# A nanobody against a Paenibacillus L,D-transpeptidase domain

Target, an L,D-TPase catalytic domain-containing protein from Paenibacillus: MGYHIRVNLNANRTKLGSLKMYNDSGALVFGPVQALGRSEYGYSWSQTDGHTPTGVYSAAISKEPMPQTVKNKRSYGPSKYIIMDPVSGNALIAEQNGRSGLWIHGGDPADTGAPSYPLRPTHGCVRLSNEDQHSLIYVLSTLGGGTGKVTIAEV

Starting nanobody: QVQLQESGGGLEQPGGSLRLSCATSGVFGSVLLKGWYRQAPGKQRELVATFILGRGIKYADFVEGRFTISRDNAKNTVYLQMNGLRPEDTAVYYCHALMTLEGSTVYRNYWGQGTQVTVSS

Predicted starting complex, target first:
Amino acid sequence: MGYHIRVNLNANRTKLGSLKMYNDSGALVFGPVQALGRSEYGYSWSQTDGHTPTGVYSAAISKEPMPQTVKNKRSYGPSKYIIMDPVSGNALIAEQNGRSGLWIHGGDPADTGAPSYPLRPTHGCVRLSNEDQHSLIYVLSTLGGGTGKVTIAEV
Amino acid sequence: QVQLQESGGGLEQPGGSLRLSCATSGVFGSVLLKGWYRQAPGKQRELVATFILGRGIKYADFVEGRFTISRDNAKNTVYLQMNGLRPEDTAVYYCHALMTLEGSTVYRNYWGQGTQVTVSS
């Protein structure tokens, strides 16, 4: 794997967690930055539209950003996203329960005029600020590969 | 330890020009991105222009050729030449860098304190 992203989510998913990224040698290369793995519905990680499941995922950078409609810009921001495919743990159990389409992406904050905060809940994706997602994608590009690993844990 | 300091903001009339400067002080390593963001009242912070290591320059679409980013690497300074100013360019302009400190592998965002640009209506 060309990189390893570690997402440490607060056990109370209404509170912010963090994201860090490491290279193949295990050196920290980006972060910490704030991250949110909160369902807007408050559903369990095992249910559709629930909180982000913990576990191990394989990861790839999207080919393109989402189309920049007003809705997509607000929901995903202008940057590429990271597609997460479950490999083990609760992530894999959630997939077996029918969950899919879990990403790391940006998106506009809840308060207009705030550049980063508060981060808005999702339907189970990990949200970063638009600026942090932008930076993450560019640091990823320096690591030479589009594939990697994401580990999501509660702390 | 590393500071980004903007200057050159001010009040202008529509169609006028301003030149912003951002000096980086301190000891740093690799610079992956360096450029300018802006935030107007009640709006989200947005990219204006940035240098991208090994890839050149990216401008936001709204720039439409009116702004030019440049740099003086000997002075660790990036500039934004703003021509054809419009009232909608009124915002705080922030210098931004995505870079490592010397001896570090960790990229982090660094922001200046911002400089106000006001274009009368």
């Amino acid at each position: 794997m060309g990189y390893h992203i570690r997402v440490n989510l607060n056990a109370n998913r209404t509170k912010l967690g963090s994201l860090k990224m490491y290279n193949d040698s295990g050196a920290l290369v980006f972060g910490p930055v704030q991250a949110l793995g909160r369902s807007e519905y408050g559903y369990s990680w095992s249910q559709t539209d629930g909180h982000t499941p913990t576990g191990v995922y394989s990861a790839a950078i999207s080919k393109e950003p989402m189309p920049q409609t007003v809705k997509n810009k607000r929901s995903y921001g202008p940057s590429k996203y990271i597609i997460m495919d479950p490999v083990s743990g609760n992530a894999l159990i959630a997939e077996q329960n029918g969950r899919s389409g879990l990403w790391i992406h940006g998106g506009d904050p809840a308060d207009t005029g705030a550049p980063s905060y508060p981060l808005r809940p999702t339907h189970g994706c990990v949200r970063l600020s638009n600026e942090d997602q932008h930076s993450l994608i560019y640091v990823l590009s320096t690591l030479g590969g589009g594939t990697g690993k994401v580990t999501i844990a509660e702390v | 330890q590393v500071q980004l300091q903007e200057s050159g903001g001010g009040l202008e009339q529509p169609g006028g020009s301003l030149r912003l400067s951002c000096a980086t002080s301190g000891v740093f390593g690799s610079v992956l991105l360096k450029g300018w963001y802006r935030q107007a009242p009640g709006k989200q912070r947005e990219l204006v222009a940035t240098f991208i290591l090994g890839r050149g320059i990216k401008y936001a679409d709204f720039v439409e050729g009116r702004f030019t980013i440049s740099r003086d690497n000997a002075k660790n300074t990036v500039y934004l030449q703003m021509n054809g100013l419009r009232p909608e360019d009124t915002a705080v302009y922030y210098c931004h860098a995505l870079m490592t400190l010397e001896g570090s592998t960790v990229y982090r965002n660094y922001w200046g304190q911002g400089t106000q640009v006001t274009v009368s209506s």

The site combined a helical face of the target with nearby loops. On the helix, target Y138, V139 and T142 offered a largely nonpolar surface to binder L32 and L33 (CDR1), I52 (CDR2) and L98 (CDR3), while target D132 and S135 hydrogen-bonded to binder N109. CDR3 residues 105 to 107 ran along the target's L28–F30 loop, and the framework reached target E131, D108, P109, G113 and P115.

Residues are numbered sequentially along each chain, not by an antibody scheme. All structures and binding outcomes here are predictions from modelled interfaces, not measurements. Each design was made from the best one so far, the incumbent, and compared with it.

## CDR2 and CDR3 across the site

Scoring R55E+V106L suggested essentially unchanged predicted binding, so the starting design remained the incumbent. In CDR3, V106 had packed against target L28 and F30, and the longer leucine also reached V29. In CDR2, R55 had grazed target S141, and glutamate grazed Y138 instead. With so little contact there, a charge reversal probably mattered little.

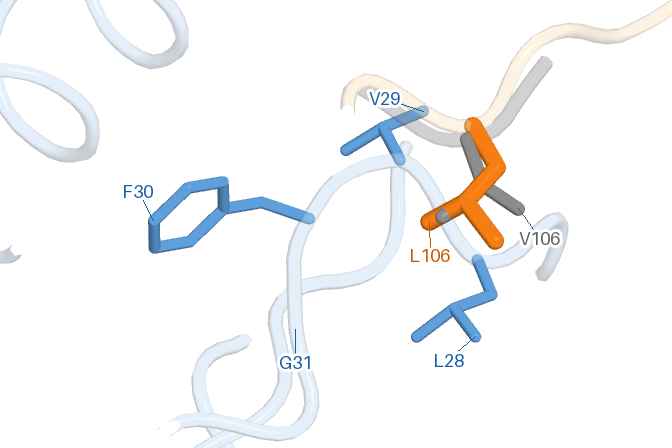
V106L beside target L28, V29, F30 and G31, with the old side chain gray, the new one orange and target residues blue. Only one of the repeated predictions is pictured each time, with dashes for its possible hydrogen bonds; the description keeps to bonds found in a majority of the models.

The read on I52L+L98Y was a large predicted loss of affinity, and the pair was dropped. Binder I52 had rested on target Y138, and L98 on S135 and V139. The variant could not be placed reliably, so its contacts are unknown. A tyrosine may have been too bulky against the helix, though the altered branching at 52 could also have mattered.

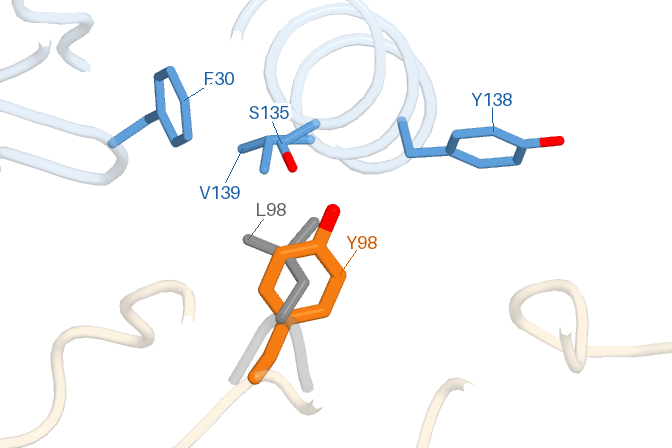
L98Y laid onto the earlier pose, near target F30, S135, Y138 and V139.

Per the model, binding after L98F+T105V+V106I moved sharply downward, again without a trustworthy pose. These CDR3 edits put a ring where leucine had met the helix, removed the hydroxyl with which T105 could hydrogen-bond to the backbone of target L28, and enlarged residue 106. Their effects could not be separated, and none was kept.

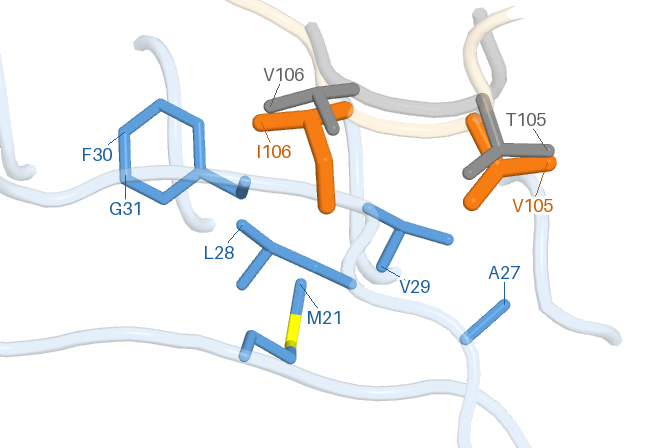
V106I and T105V laid onto the earlier pose, beside target A27 through G31.

T105V+R108G amounted to a large predicted downgrade and was set aside, with no dependable complex to inspect. Valine resembles threonine in shape but could not keep its bond to target L28. Binder R108 had only brushed target G31, but glycine makes a backbone more flexible and may have loosened CDR3.

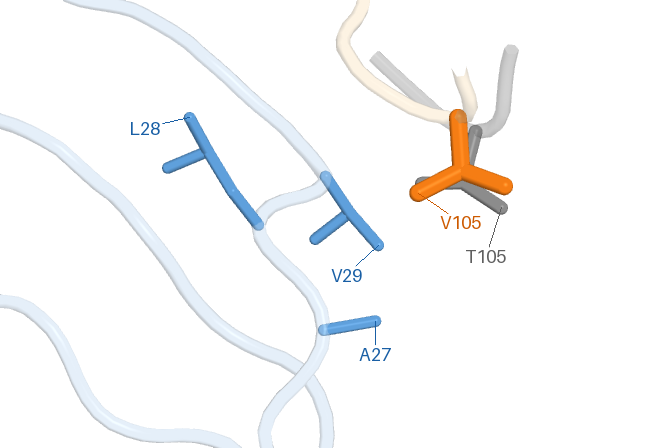
T105V beside target A27, L28 and V29.

## The Y138 face and the neighbouring loop

Scoring S30T+L33I+K58E pointed to better predicted binding, and this design became the incumbent. Binder residue 30 made no stable contact before or after, and isoleucine at 33 packed on target Y138 as leucine had. The visible difference was in CDR2, where K58 had found no lasting partner but E58 hydrogen-bonded to target H134 and Y138. A carboxylate can accept bonds from both an imidazole and a phenol, making K58E the likeliest contributor, although it was not tested alone.

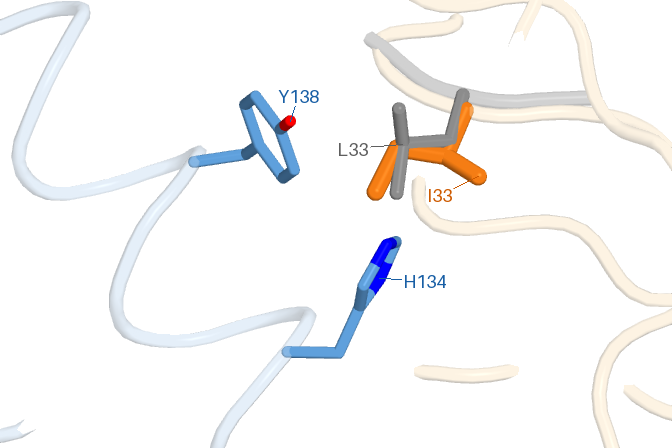
L33I beside target H134 and Y138.

For L32I+V106N+Y107L, the forecast was a steep fall in affinity, and the incumbent stayed. Binder L32 had spanned target Y138, V139 and T142, while Y107 had packed on V139 and paired its backbone with V29. No reliable pose emerged. Reshaping both residues while placing a polar asparagine against target L28 and F30 plausibly disturbed too much nonpolar packing.

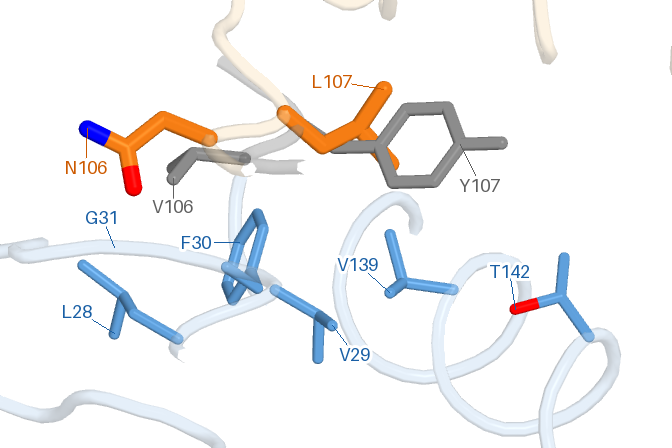
Y107L and V106N laid onto the earlier pose, near target L28 through G31, V139 and T142.

Modelled binding after I33T+R55K+T105N went far down, so these edits were discarded. Threonine at 33 still met target Y138, though with less nonpolar surface. R55, which packed on Y138 in the incumbent, became a lysine that only skimmed S141. N105 lost the hydrogen bond to target L28 and made only glancing contact with L28 and V29. Binder Y107 gained a backbone bond to target G31, apparently too little to compensate.

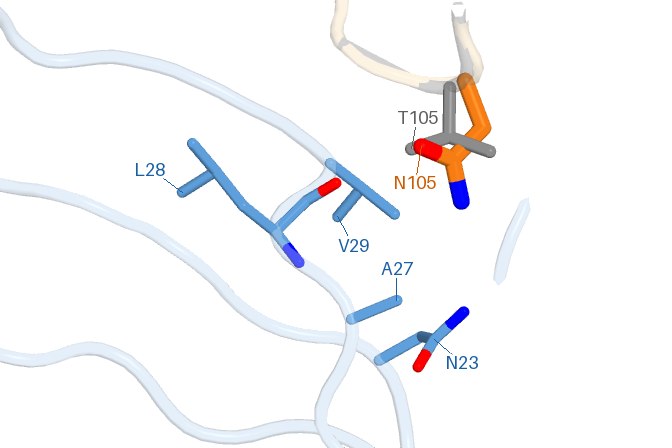
T105N beside target N23, A27, L28 and V29.

## CDR3 along the L28–F30 loop

T105G+V106K+Y107T was a severe downgrade in the prediction and was not kept. It removed the side chain bonded to target L28, put a charge against L28 and F30, and shrank the residue covering V139. The binder had no well-defined placement. Backbone pairing with target V29 does not itself require tyrosine, but it may depend on the surrounding side chains holding the segment in place.

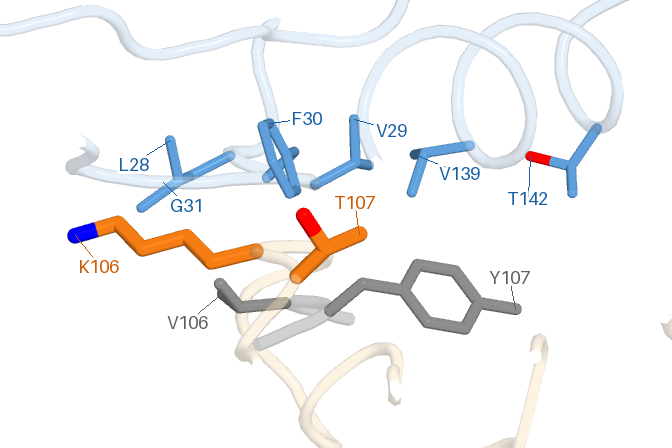
Y107T and V106K laid onto the earlier pose, near target L28 through G31, V139 and T142.

Scoring R55E+T105P suggested about the same modelled binding, leaving the incumbent in place. E55 packed on target Y138 as arginine had. Proline gave up the hydrogen bond to target L28 and lay only lightly against L28 and V29. Binder V106 also lost its contact with target F30, and framework Q44 its hydrogen bond to target D108. The contacts do not explain why these losses cost so little, but the bond from T105 appeared dispensable.

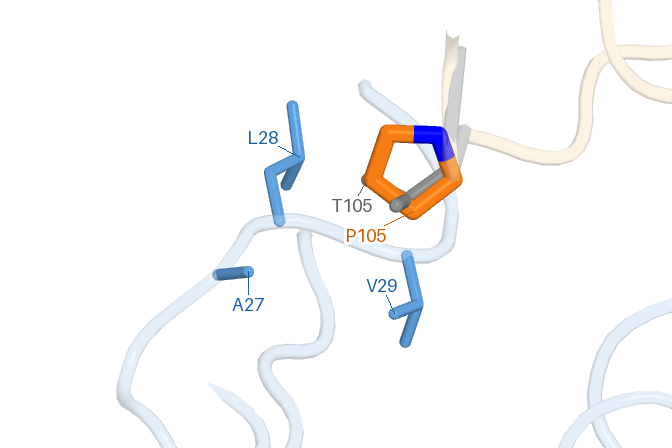
T105P beside target A27, L28 and V29.

The read on I52L+R55K+T105I was a large predicted loss of affinity, and the design was dropped. Two edits altered CDR2 side chains lying on target Y138, and the third replaced the hydroxyl near target L28 with hydrocarbon. The pose was too uncertain to show new contacts. Each chemically mild CDR2 edit had now appeared in two poor designs, though always with other changes.

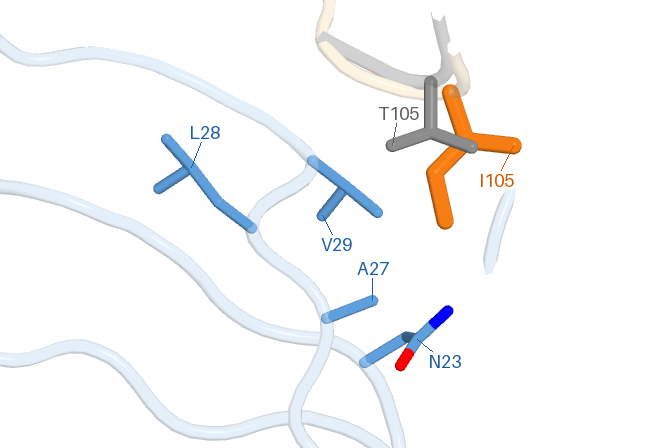
T105I beside target N23, A27, L28 and V29.

## CDR2 near H134 and Y138, with CDR1 and CDR3

Per the model, binding after I52E+E58D dropped steeply, and the incumbent held. E52 still packed on target Y138 and added a hydrogen bond to H134, while the backbone of binder L53 bonded to Y138. However, D58, one methylene shorter than glutamate, lost both bonds to H134 and Y138. Reach at 58 probably mattered, and burying a charge at 52 may have carried its own cost.

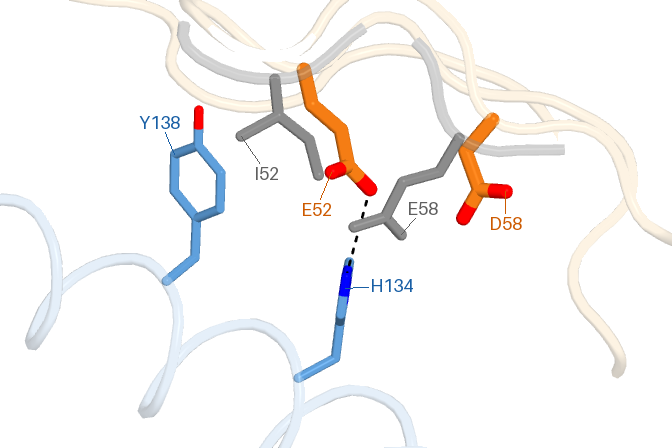
I52E and E58D beside target H134 and Y138.

G54D+R55E+V106L counted as a predicted upgrade and became the incumbent. Binder residue 54 had no steady partner as either glycine or aspartate, and E55 kept the packing on target Y138. L106 added target V29 to its contacts with L28 and F30, which suits a hydrophobic stretch of loop. Yet R55E+V106L had been neutral in the starting design, so the gain could reflect G54D, the changed background, or both.

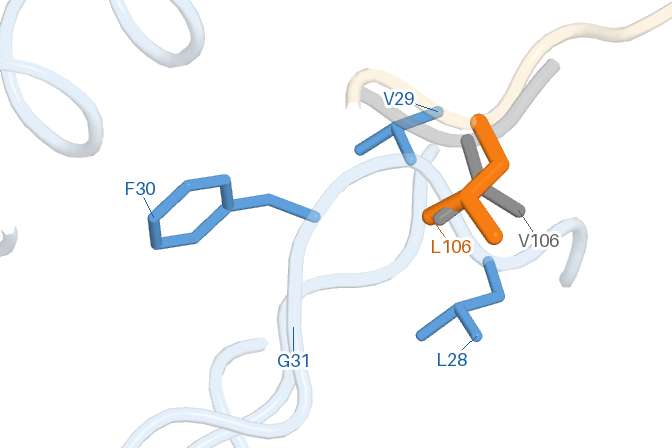
V106L beside target L28, V29, F30 and G31.

Scoring I33L+T105V pointed to stronger predicted binding, and both edits were carried forward. Position 33 returned to leucine and still packed on target Y138, although binder E55 lost its contact with that ring. V105 traded the hydrogen bond to target L28 for packing on V29, a reasonable match of two nonpolar side chains. The two earlier poor designs containing T105V therefore probably owed their results to the accompanying edits or to their background.

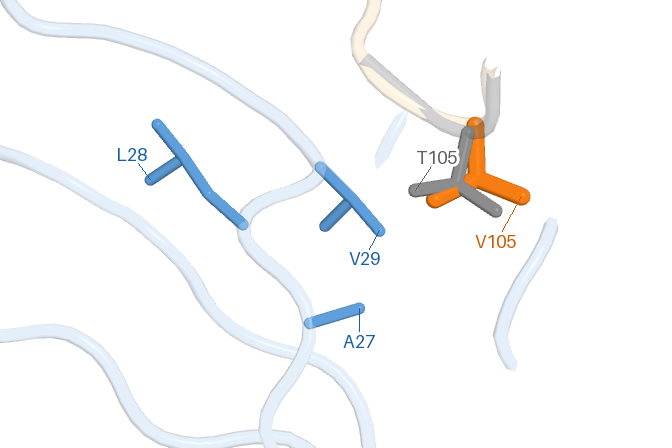
T105V beside target A27, L28 and V29.

## The nonpolar patch around V139

For L32I+E58V+L98I, the expectation was a large loss of affinity, and the edits were rejected. I32 kept target Y138 but lost V139 and T142. I98 kept target S135 and V139 but lost F30, which L98 reached in the incumbent. Isoleucine branches closer to the backbone than leucine and seemed to cover less of this surface. V58 could not hydrogen-bond to target H134 or Y138.

Elsewhere, binder Q44, L47 and I52 lost their respective contacts with target D108, H134 and Y138. New packing of binder L53 on Y138 and a salt bridge from binder D61 to target K73 apparently did not make up the difference.

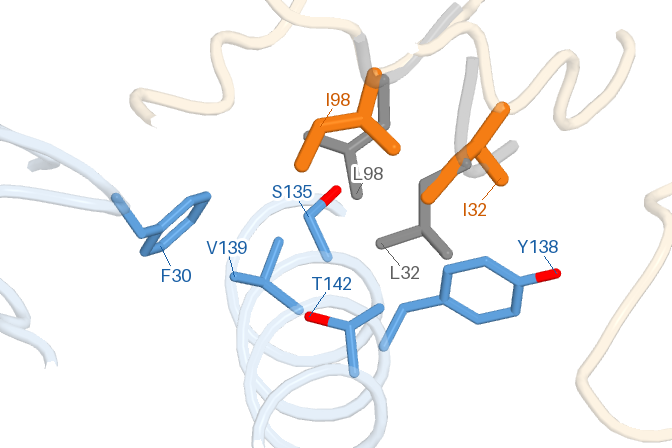
L98I and L32I near target F30, S135, Y138, V139 and T142.

Computed binding after L32Y+Y107D moved far downward, so the incumbent stood. Both original side chains had touched target V139. No credible pose was available, but a larger ring at 32 could have crowded the helix, and aspartate at 107 would have brought a charge to a nonpolar surface.

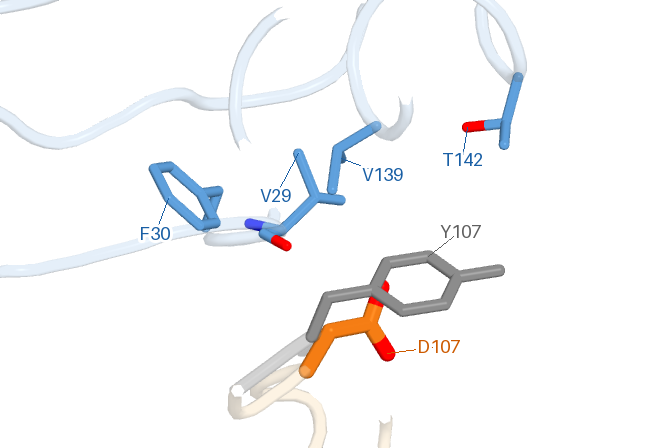
Y107D laid onto the earlier pose, near target V29, F30, V139 and T142.

L32F+I52V+L98Y came out as a major predicted downgrade and was not adopted. Aromatic rings replaced the two leucines that met target V139, while valine shortened the side chain on Y138. With no settled pose, crowding of the helix remains only a plausible explanation.

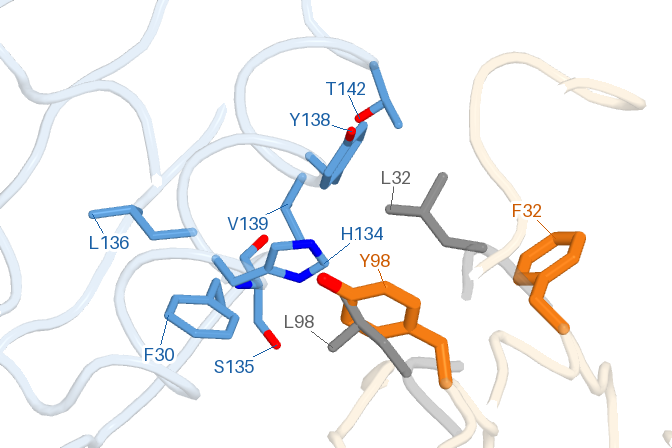
L98Y and L32F laid onto the earlier pose, near target F30, H134, S135, Y138, V139 and T142.

## What this target wants

The best design overall was the incumbent established by I33L+T105V. It differed from the start by S30T+G54D+R55E+K58E+T105V+V106L, had a confidently modelled interface, and was predicted to bind far better.

Final nanobody: QVQLQESGGGLEQPGGSLRLSCATSGVFGTVLLKGWYRQAPGKQRELVATFILDEGIEYADFVEGRFTISRDNAKNTVYLQMNGLRPEDTAVYYCHALMTLEGSVLYRNYWGQGTQVTVSS

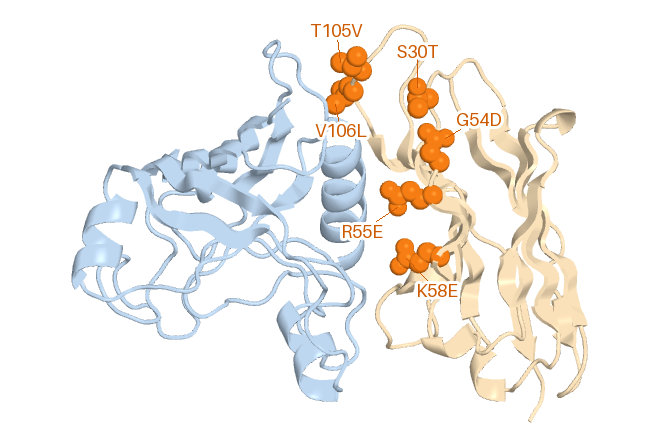
The final complex, with the target pale blue, the binder pale orange and side chains that differ from the start as orange spheres.

The predictions favor aliphatic side chains against the target's Y138, V139 and T142: leucine at binder positions 32 and 98, isoleucine at 52, and leucine or isoleucine at 33. Beside this patch, they favor glutamate at 58, long enough to hydrogen-bond to target H134 and Y138.

Along the target's L28–F30 loop, the favored binder had nonpolar V105 and L106, followed by Y107 pairing with the V29 backbone and covering V139. It also retained N109 bonded to target D132 and S135. Its framework supplied Y37, W111 and a salt-bridging R45 at target E131, L47 at H134, and Q44 at D108, although none of these positions was varied.

The predictions argue against aromatic or isoleucine replacements at binder 32 and 98, shorter side chains at 58, and polar or charged residues at 106. Every design that replaced I52 or Y107 also fared much worse. Because edits always came in groups, these are warnings about combinations, and no single substitution's effect was established.